# Designing a minibinder against KipR

The target is the IclR-ED domain of KipR, an HTH-type transcriptional regulator from Bacillus subtilis.

Target sequence: IRKIAKPVMEELCREVDEAVQLIMRDGNEAIYVEKIEGTQTVRLYTAIGRRSPLYAGACARSILSFLPREEIEAYIKQTELISIGSGTITDPEKLLQEIDASVQNGYTVSYSELENYTAAIGAPIFNHERQVAAGISIAGFEARFTEDRLPYLTEKVKDAALQISRKIGY

Starting minibinder, 77 residues: HDDDDEVIFYQDLVVVLGGNTIRQHIEFKASGQIRAELRKEGSDEPHIITFEVDDPEEAMRNIEPLAIKLAEIVLNQ

Co-folded model of the target and the binder:
Amino acid sequence: IRKIAKPVMEELCREVDEAVQLIMRDGNEAIYVEKIEGTQTVRLYTAIGRRSPLYAGACARSILSFLPREEIEAYIKQTELISIGSGTITDPEKLLQEIDASVQNGYTVSYSELENYTAAIGAPIFNHERQVAAGISIAGFEARFTEDRLPYLTEKVKDAALQISRKIGY
Amino acid sequence: HDDDDEVIFYQDLVVVLGGNTIRQHIEFKASGQIRAELRKEGSDEPHIITFEVDDPEEAMRNIEPLAIKLAEIVLNQ
């Protein structure tokens, strides 16, 4: 999936000039498996191989939100939702509400959920069985994710996710 | 005393300037002290810079120009 996704991630990065990340699930964690850097002088540092909980941040939630409902509910029931950044969702009912909104919209969004003053937008990548296989996201400093820019950014992330999904048989 | 120096938040970032890549770990303390650890790519030894600000949350919101200034300090040494 990384080789198929990389050209699409590079085009997305060229279009929005924010870091682009590919995330895969390992159990109850998300793993960052590929990253394309933008051209900004100051960039968020996210190492390849970094792990995060599935509930925190738009990147990881782009996988969690699109799992089968019973799996989502089981995950929330067995997981302590601890605060990591100032915006981390720590209320299970609010997390489910955010997941429901993400499913309806086709993308995830977060502000300050892993590191303060950061923002991310994510979208699911589906395989030929229509199961979420990975997530793609953009992330950067919150100040660059202005309200006027969000419709453009969400459209581009969703388009990239769909392109990759189609290339892997969706 | 120790509570005043507690880290209230941090930022991990990279500055790319003049062909140099500098990783930065910047800690913001309740006292207003900022402790920045900077690592130039290819170097084993970090540079530690500490200074104080009146409002650490405002400094965090303006992290980009701060990070550039810190990188310039390291690169001019």
């Amino acid at each position: 999936i990384r080789k198929i996704a990389k050209p699409v991630m590079e085009e997305l990065c060229r279009e929005v000039d924010e870091a682009v990340q590919l995330i895969m699930r390992d159990g109850n964690e998300a793993i960052y498996v590929e990253k394309i850097e933008g051209t900004q002088t100051v960039r968020l540092y996210t190492a390849i191989g970094r792990r995060s909980p599935l509930y925190a941040g738009a990147c990881a939630r782009s996988i969690l939100s699109f799992l089968p409902r019973e799996e989502i509910e089981a995950y929330i029931k067995q997981t302590e939702l601890i605060s990591i950044g100032s915006g981390t969702i720590t209320d299970p009912e609010k997390l489910l509400q955010e997941i429901d909104a993400s499913v309806q919209n086709g993308y995830t969004v977060s502000y300050s959920e892993l590191e303060n003053y950061t923002a991310a937008i994510g979208a699911p990548i589906f395989n030929h069985e229509r199961q979420v296989a990975a997530g793609i996201s953009i992330a950067g400093f919150e100040a660059r994710f202005t309200e006027d820019r969000l419709p453009y950014l969400t459209e581009k992330v969703k388009d990239a996710a769909l392109q990759i999904s189609r290339k892997i048989g969706y | 005393h120790d509570d005043d120096d507690e880290v209230i938040f941090y930022q991990d970032l990279v500055v790319v300037l003049g062909g140099n890549t500098i990783r930065q770990h910047i800690e913001f303390k309740a006292s207003g002290q900022i402790r920045a650890e900077l690592r130039k790519e290819g170097s084993d030894e970090p540079h530690i810079i500490t200074f104080e600000v009146d409002d650490p949350e405002e400094a965090m919101r303006n992290i980009e120009p701060l990070a550039i200034k810190l990188a310039e300090i390291v690169l001019n040494q």

The binder's first strand pairs with the target through backbone hydrogen bonds: D12 to target Y45, V14 to target R43 and V16 to target T41. Side chains from this strand and the second helix cover target V42 and F141, while the first helix meets Y117 on a target loop.

All structures and binding outcomes here are computed, and only experiments could confirm them. Each design is built from, and compared with, the best so far, called the incumbent. Substitutions are always in the binder.

## The first strand and its helical neighbours

Problem 1. Does the binder bind the target better with F9H?

Solution. Yes, it is predicted to bind better. Early in the first strand, F9 only grazes target N116, whereas H9 rests against target Y117. The smaller, more polar ring may suit this loop, which offers both aromatic and polar partners. F9H is carried forward.

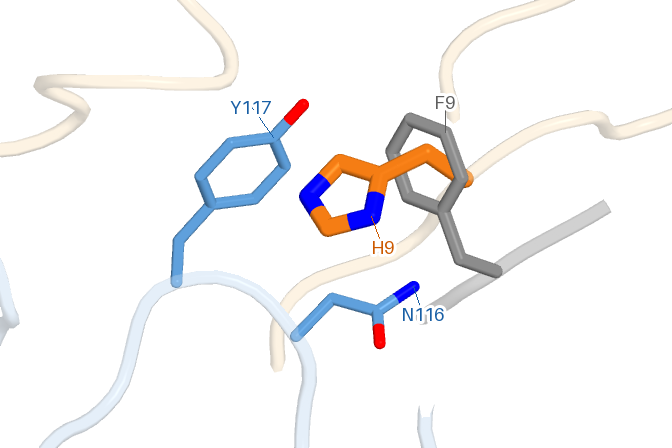
F9H, with the old side chain in gray, the new one in orange, and target N116 and Y117 in blue. Dashes in these pictures mark polar contacts in a single prediction; a bond that most other predictions lack is treated as absent in the text.

Problem 2. Is the V14W/E64L version a better binder than the incumbent?

Solution. No, it is predicted to be far poorer. W14 keeps valine's backbone bond to target R43 and its contact with target Y45. In the second helix, L64 lies against target V42 and F141 as glutamate does. Binder H9 trades target Y117 for a hydrogen bond to target N116. These contacts do not explain so large a loss, though tryptophan's bulk or the lost polarity at position 64 could contribute. The incumbent stays.

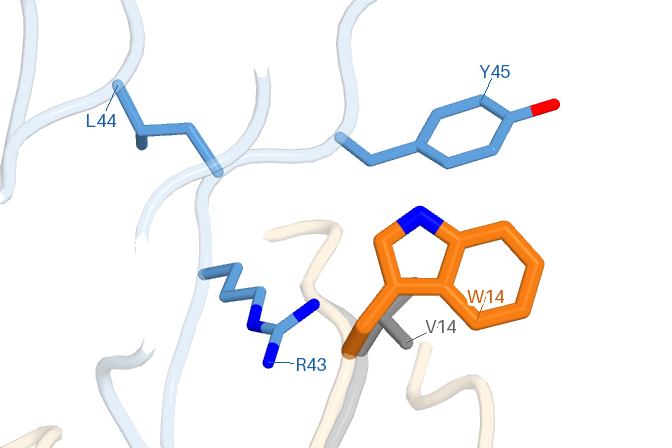
V14W beside target R43, L44 and Y45.

Problem 3. Is Y10H/Q11I/E64Q affinity-enhancing, affinity-reducing or neutral?

Solution. It is computed to be affinity-enhancing. On the strand, Y10 has no stable partner, while H10 brushes target L114 and E115. Q11 lies against target F141, whereas I11 meets target L44, a plausible hydrophobic match. Q64 drops a negative charge but still covers target V42 and F141.

Binder H9 again exchanges target Y117 for a bond to target N116, while binder V16 leaves target R43 and binder A67 leaves target V42. No single substitution can be credited, and all three are kept.

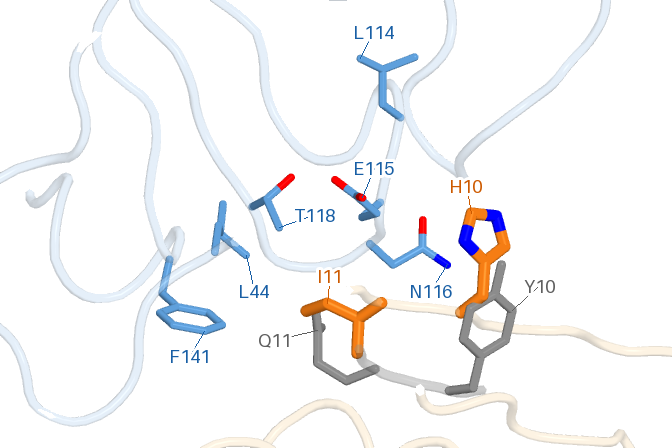
Q11I and Y10H among target L44, L114, E115, N116, T118 and F141.

Problem 4. Does L13Y/V16Y/M60L confer improved recognition of the target?

Solution. No, predicted recognition worsens greatly. L13 touches target V42, and Y13 also reaches target L44 and F141. Y16 keeps the backbone bond to target T41 and adds packing and a hydrogen bond with target R43. In the first helix, L60 meets target Y117 as methionine does. Binder V14 shifts its packing from target Y45 to R43.

Burying a hydroxyl in the hydrophobic patch may be costly, but the cause is not isolated. Added contacts need not make a better design, and this one is dropped.

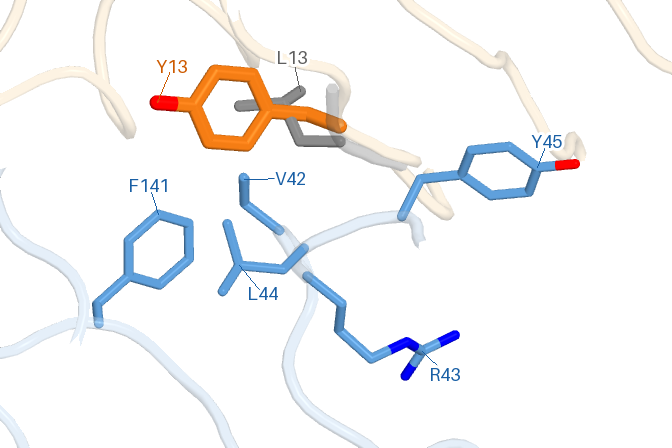
L13Y with target V42, R43, L44, Y45 and F141.

Problem 5. What happens to binding with I68V?

Solution. Predicted binding is roughly unchanged. In the second helix, I68 rests on target T41 and V42, while the shorter valine only skims V42. Meanwhile binder H10 bonds to the backbone of target L114, and binder I11 reaches target F141. Either these gains compensate or the lost packing matters little. I68 remains.

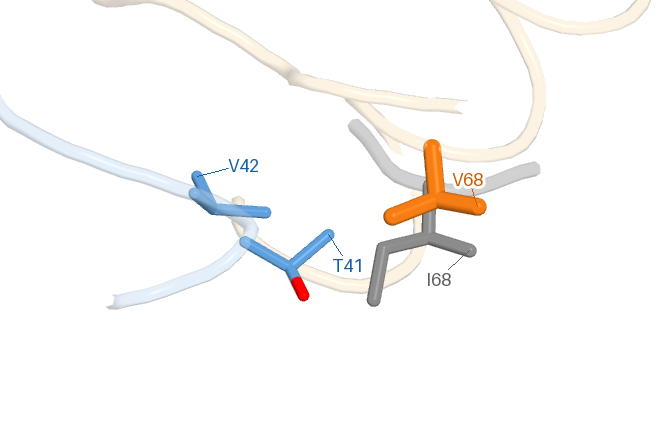
I68V next to target T41 and V42.

## Along the paired strands

Problem 6. Does D12M improve binding to the target?

Solution. No, the prediction is roughly neutral. Both residues lie against target Y45 and bond to its backbone. Methionine removes a negative charge near target E115, and binder L13 gains target L44 and F141. The lack of benefit suggests that the repulsion is mild. D12 stays.

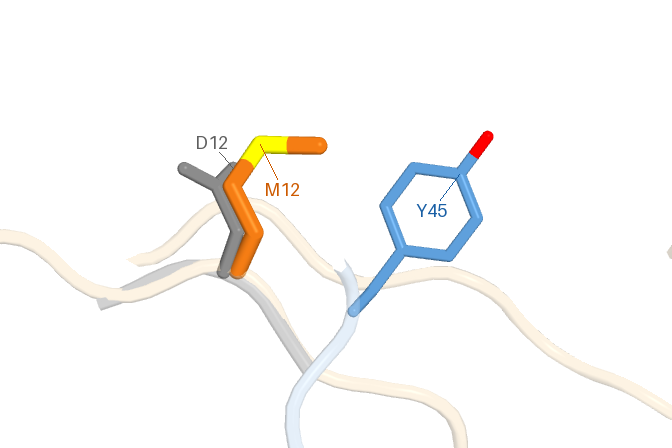
D12M beside target Y45.

Problem 7. Does the binder bind better with I8V/V16D?

Solution. Yes, slightly better in the prediction. Position 8 only grazes target N116 with either residue. D16 preserves the backbone bond to target T41 and adds a salt bridge to target R43, while binder L13 gains target L44 and F141. Charge pairing is a plausible contributor, although it is not tested alone. Both substitutions enter the incumbent.

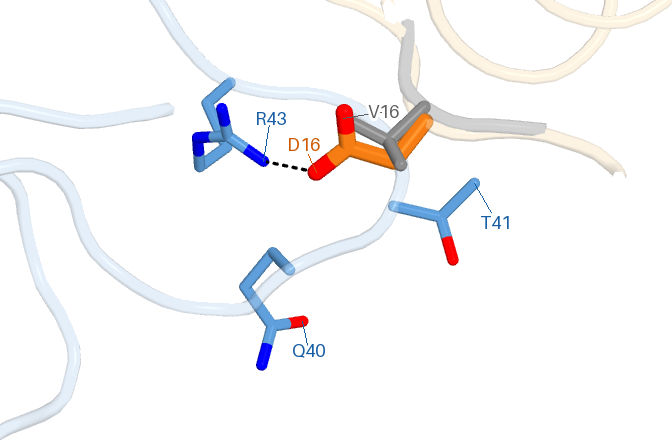
V16D with target Q40, T41 and R43.

## The first helix and the strand's side chains

Problem 8. Is the E6R/E57D version a better binder than the incumbent?

Solution. No, they are predicted to be on par. Loop position 6 has no lasting target contact with either charge. In the first helix, D57 packs against and hydrogen-bonds to target Y117 just as E57 does, so the shorter acid appears sufficient. Binder R61 gains a bond to that tyrosine, and binder I68 loses target T41. Neither substitution is kept.

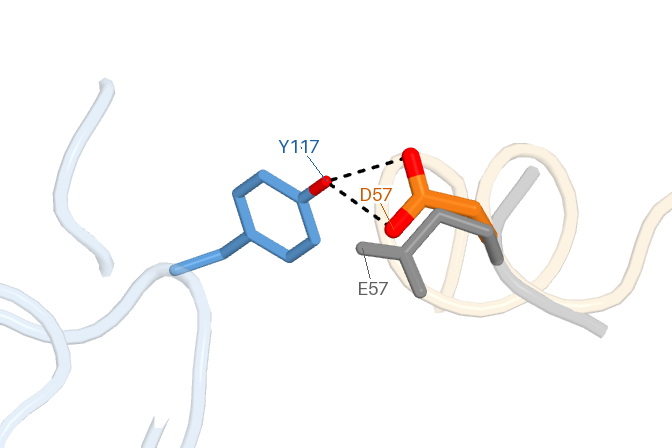
E57D beside target Y117.

Problem 9. Is D12V/D16Q affinity-enhancing, affinity-reducing or neutral?

Solution. It is computed to be neutral. V12 retains aspartate's backbone bond and packing with target Y45. Q16 keeps the backbone bond to target T41 but loses the salt bridge to target R43, and binder L13 leaves target L44 and F141. Unless D12V offsets the loss, the salt bridge seems to be worth little. The incumbent stands.

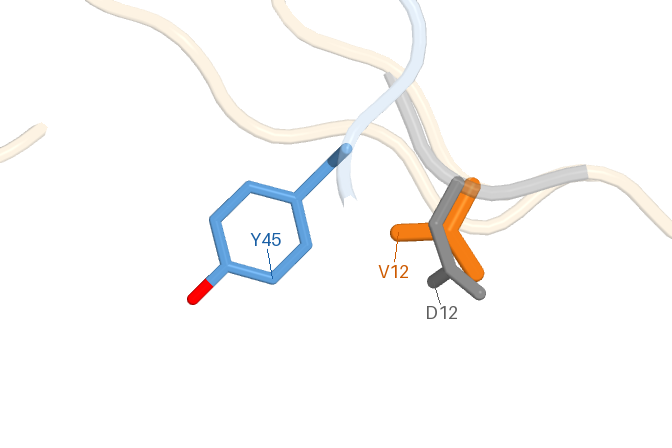
D12V against target Y45.

Problem 10. Does D3E/D5E/E57D confer improved recognition?

Solution. No, predicted recognition is essentially unaffected. Loop positions 3 and 5 make no stable target contact before or after, and D57 again reproduces glutamate's interactions with target Y117. Binder R23 loses a hydrogen bond to target Y45. Every swap conserves charge, which fits the outcome, and none is carried forward.

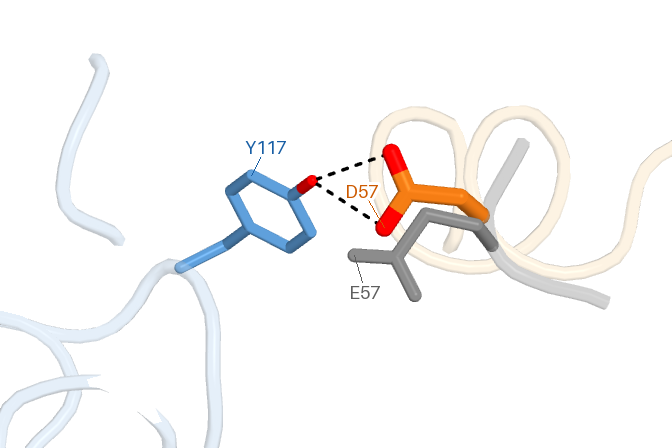
E57D with target Y117.

Problem 11. What happens to binding with H9Y/V15N?

Solution. Predicted binding gets much weaker. Y9 still touches target N116 but lacks histidine's hydrogen bond to it. V15 sits against target V42, whereas N15 only brushes target T41 and V42. Binder I68 also loses target T41, while binder M60 gains target N116. Asparagine is more polar than valine and less suited to a strand, so it may loosen the pairing, but either substitution could be responsible. Both are discarded.

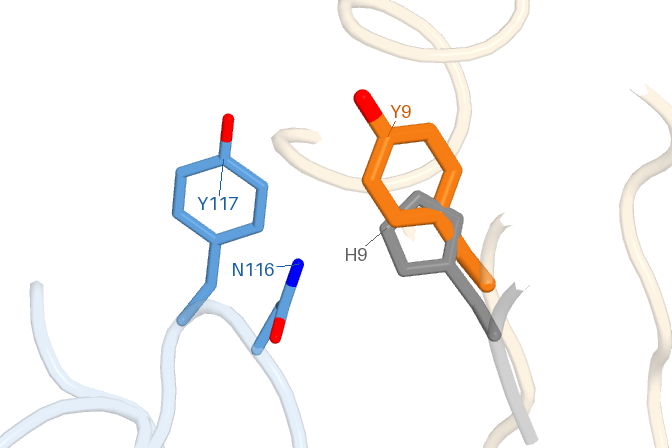
H9Y near target N116 and Y117.

## The helices and the hydrophobic patch

Problem 12. Does V14S/Q64M improve binding to the target?

Solution. No, the modelled effect is roughly neutral. S14 keeps the backbone bond to target R43 but gives up valine's packing on target R43 and Y45. M64 covers target V42 and F141 as glutamine does. Binder R61 gains a bond to target Y117, and binder I68 loses target T41. Backbone pairing may be the main job of position 14. The incumbent is retained.

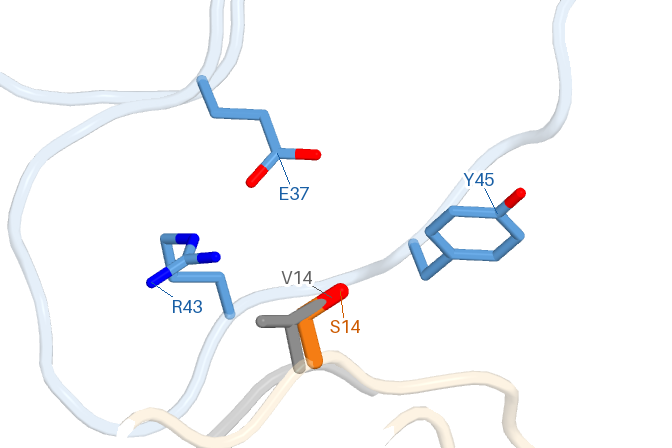
V14S with target E37, R43 and Y45.

Problem 13. Does the binder bind better with P56Q/E57D?

Solution. Yes, it is predicted to bind better. Neither P56 nor Q56, in the first helix, has a steady target partner, and D57 keeps the hydrogen bond and packing with target Y117. Binder H9 now bonds to the backbone of target N116, binder H9 and I11 both reach target E115, and binder L13 loses target V42.

E57D appears in two earlier neutral designs, which points to P56Q or the combination. Replacing a rigid proline may let the helix settle differently, although the local contacts do not show why it helps. Both substitutions are kept.

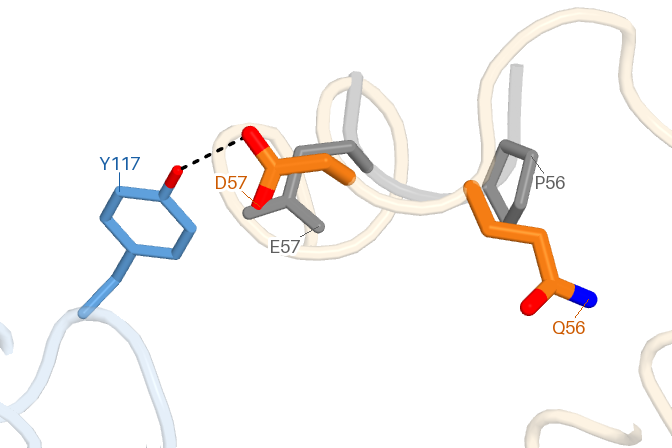
E57D and P56Q with target Y117.

Problem 14. Is the L13W/D57I/Q64M version a better binder than the incumbent?

Solution. No, it is predicted to be far poorer. W13 retains target F141 but meets target V42 in place of L44. I57 cannot make aspartate's hydrogen bond and scarcely reaches target Y117. M64 keeps target V42 but loses F141. Binder H9 and I11 also leave target E115, and the bond to the backbone of target N116 disappears.

Since Q64M is tolerated alongside V14S, bulk at position 13 and the lost acid at 57 are the likelier causes. The incumbent stays.

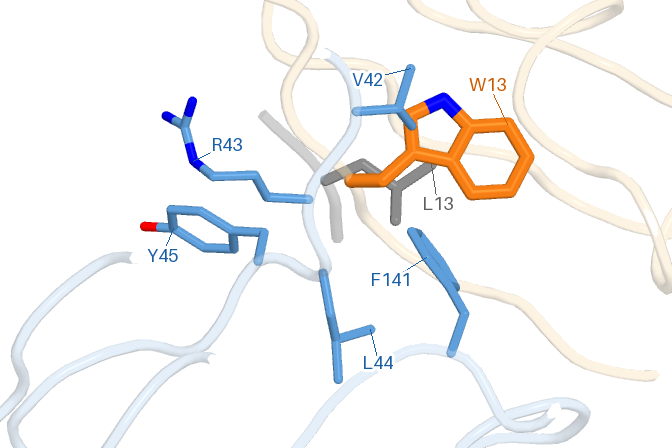
L13W among target V42, R43, L44, Y45 and F141.

## The whole interface

The best design comes from Problem 13 and carries I8V/F9H/Y10H/Q11I/V16D/P56Q/E57D/E64Q. It is predicted to bind far better than the starting design, and its interface is modelled with confidence.

Final sequence: HDDDDEVVHHIDLVVDLGGNTIRQHIEFKASGQIRAELRKEGSDEPHIITFEVDDQDEAMRNIQPLAIKLAEIVLNQ

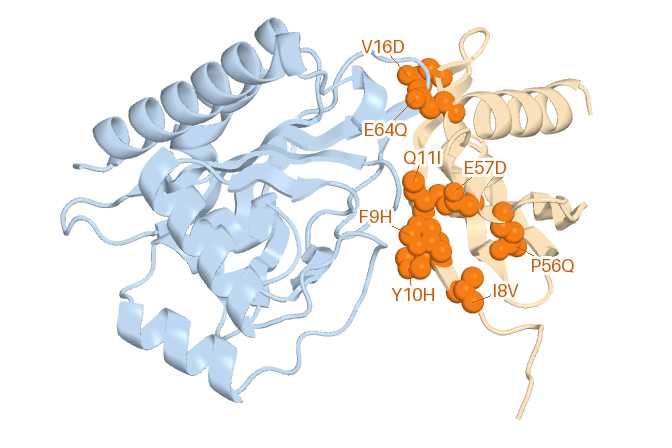
The final complex, with the target in pale blue, the binder in pale orange and side chains that differ from the start as orange spheres.

The predictions favor a binder strand whose positions 12, 14 and 16 pair with the backbone of target Y45, R43 and T41. Side chains here have some freedom: aspartate, methionine or valine at 12, valine or serine at 14, and aspartate or glutamine at 16, where the acid offers at most a small advantage.

For the hydrophobic patch of target V42, L44 and F141, they favor medium aliphatic residues, namely binder I11, L13, V15, I63 and isoleucine or valine at 68, with uncharged Q64 alongside. For the target loop from E115 to Y117, they favor binder H9 and an acid at 57 as hydrogen-bonding partners, supported by binder M60 and R61, with glutamine in place of proline at 56.

The changes to avoid are large aromatics at binder positions 13, 14 and 16, and substitutions that give up the packing at 15 or the hydrogen bonds at 9 and 57. Each caution is an inference, since every large predicted loss involves more than one substitution.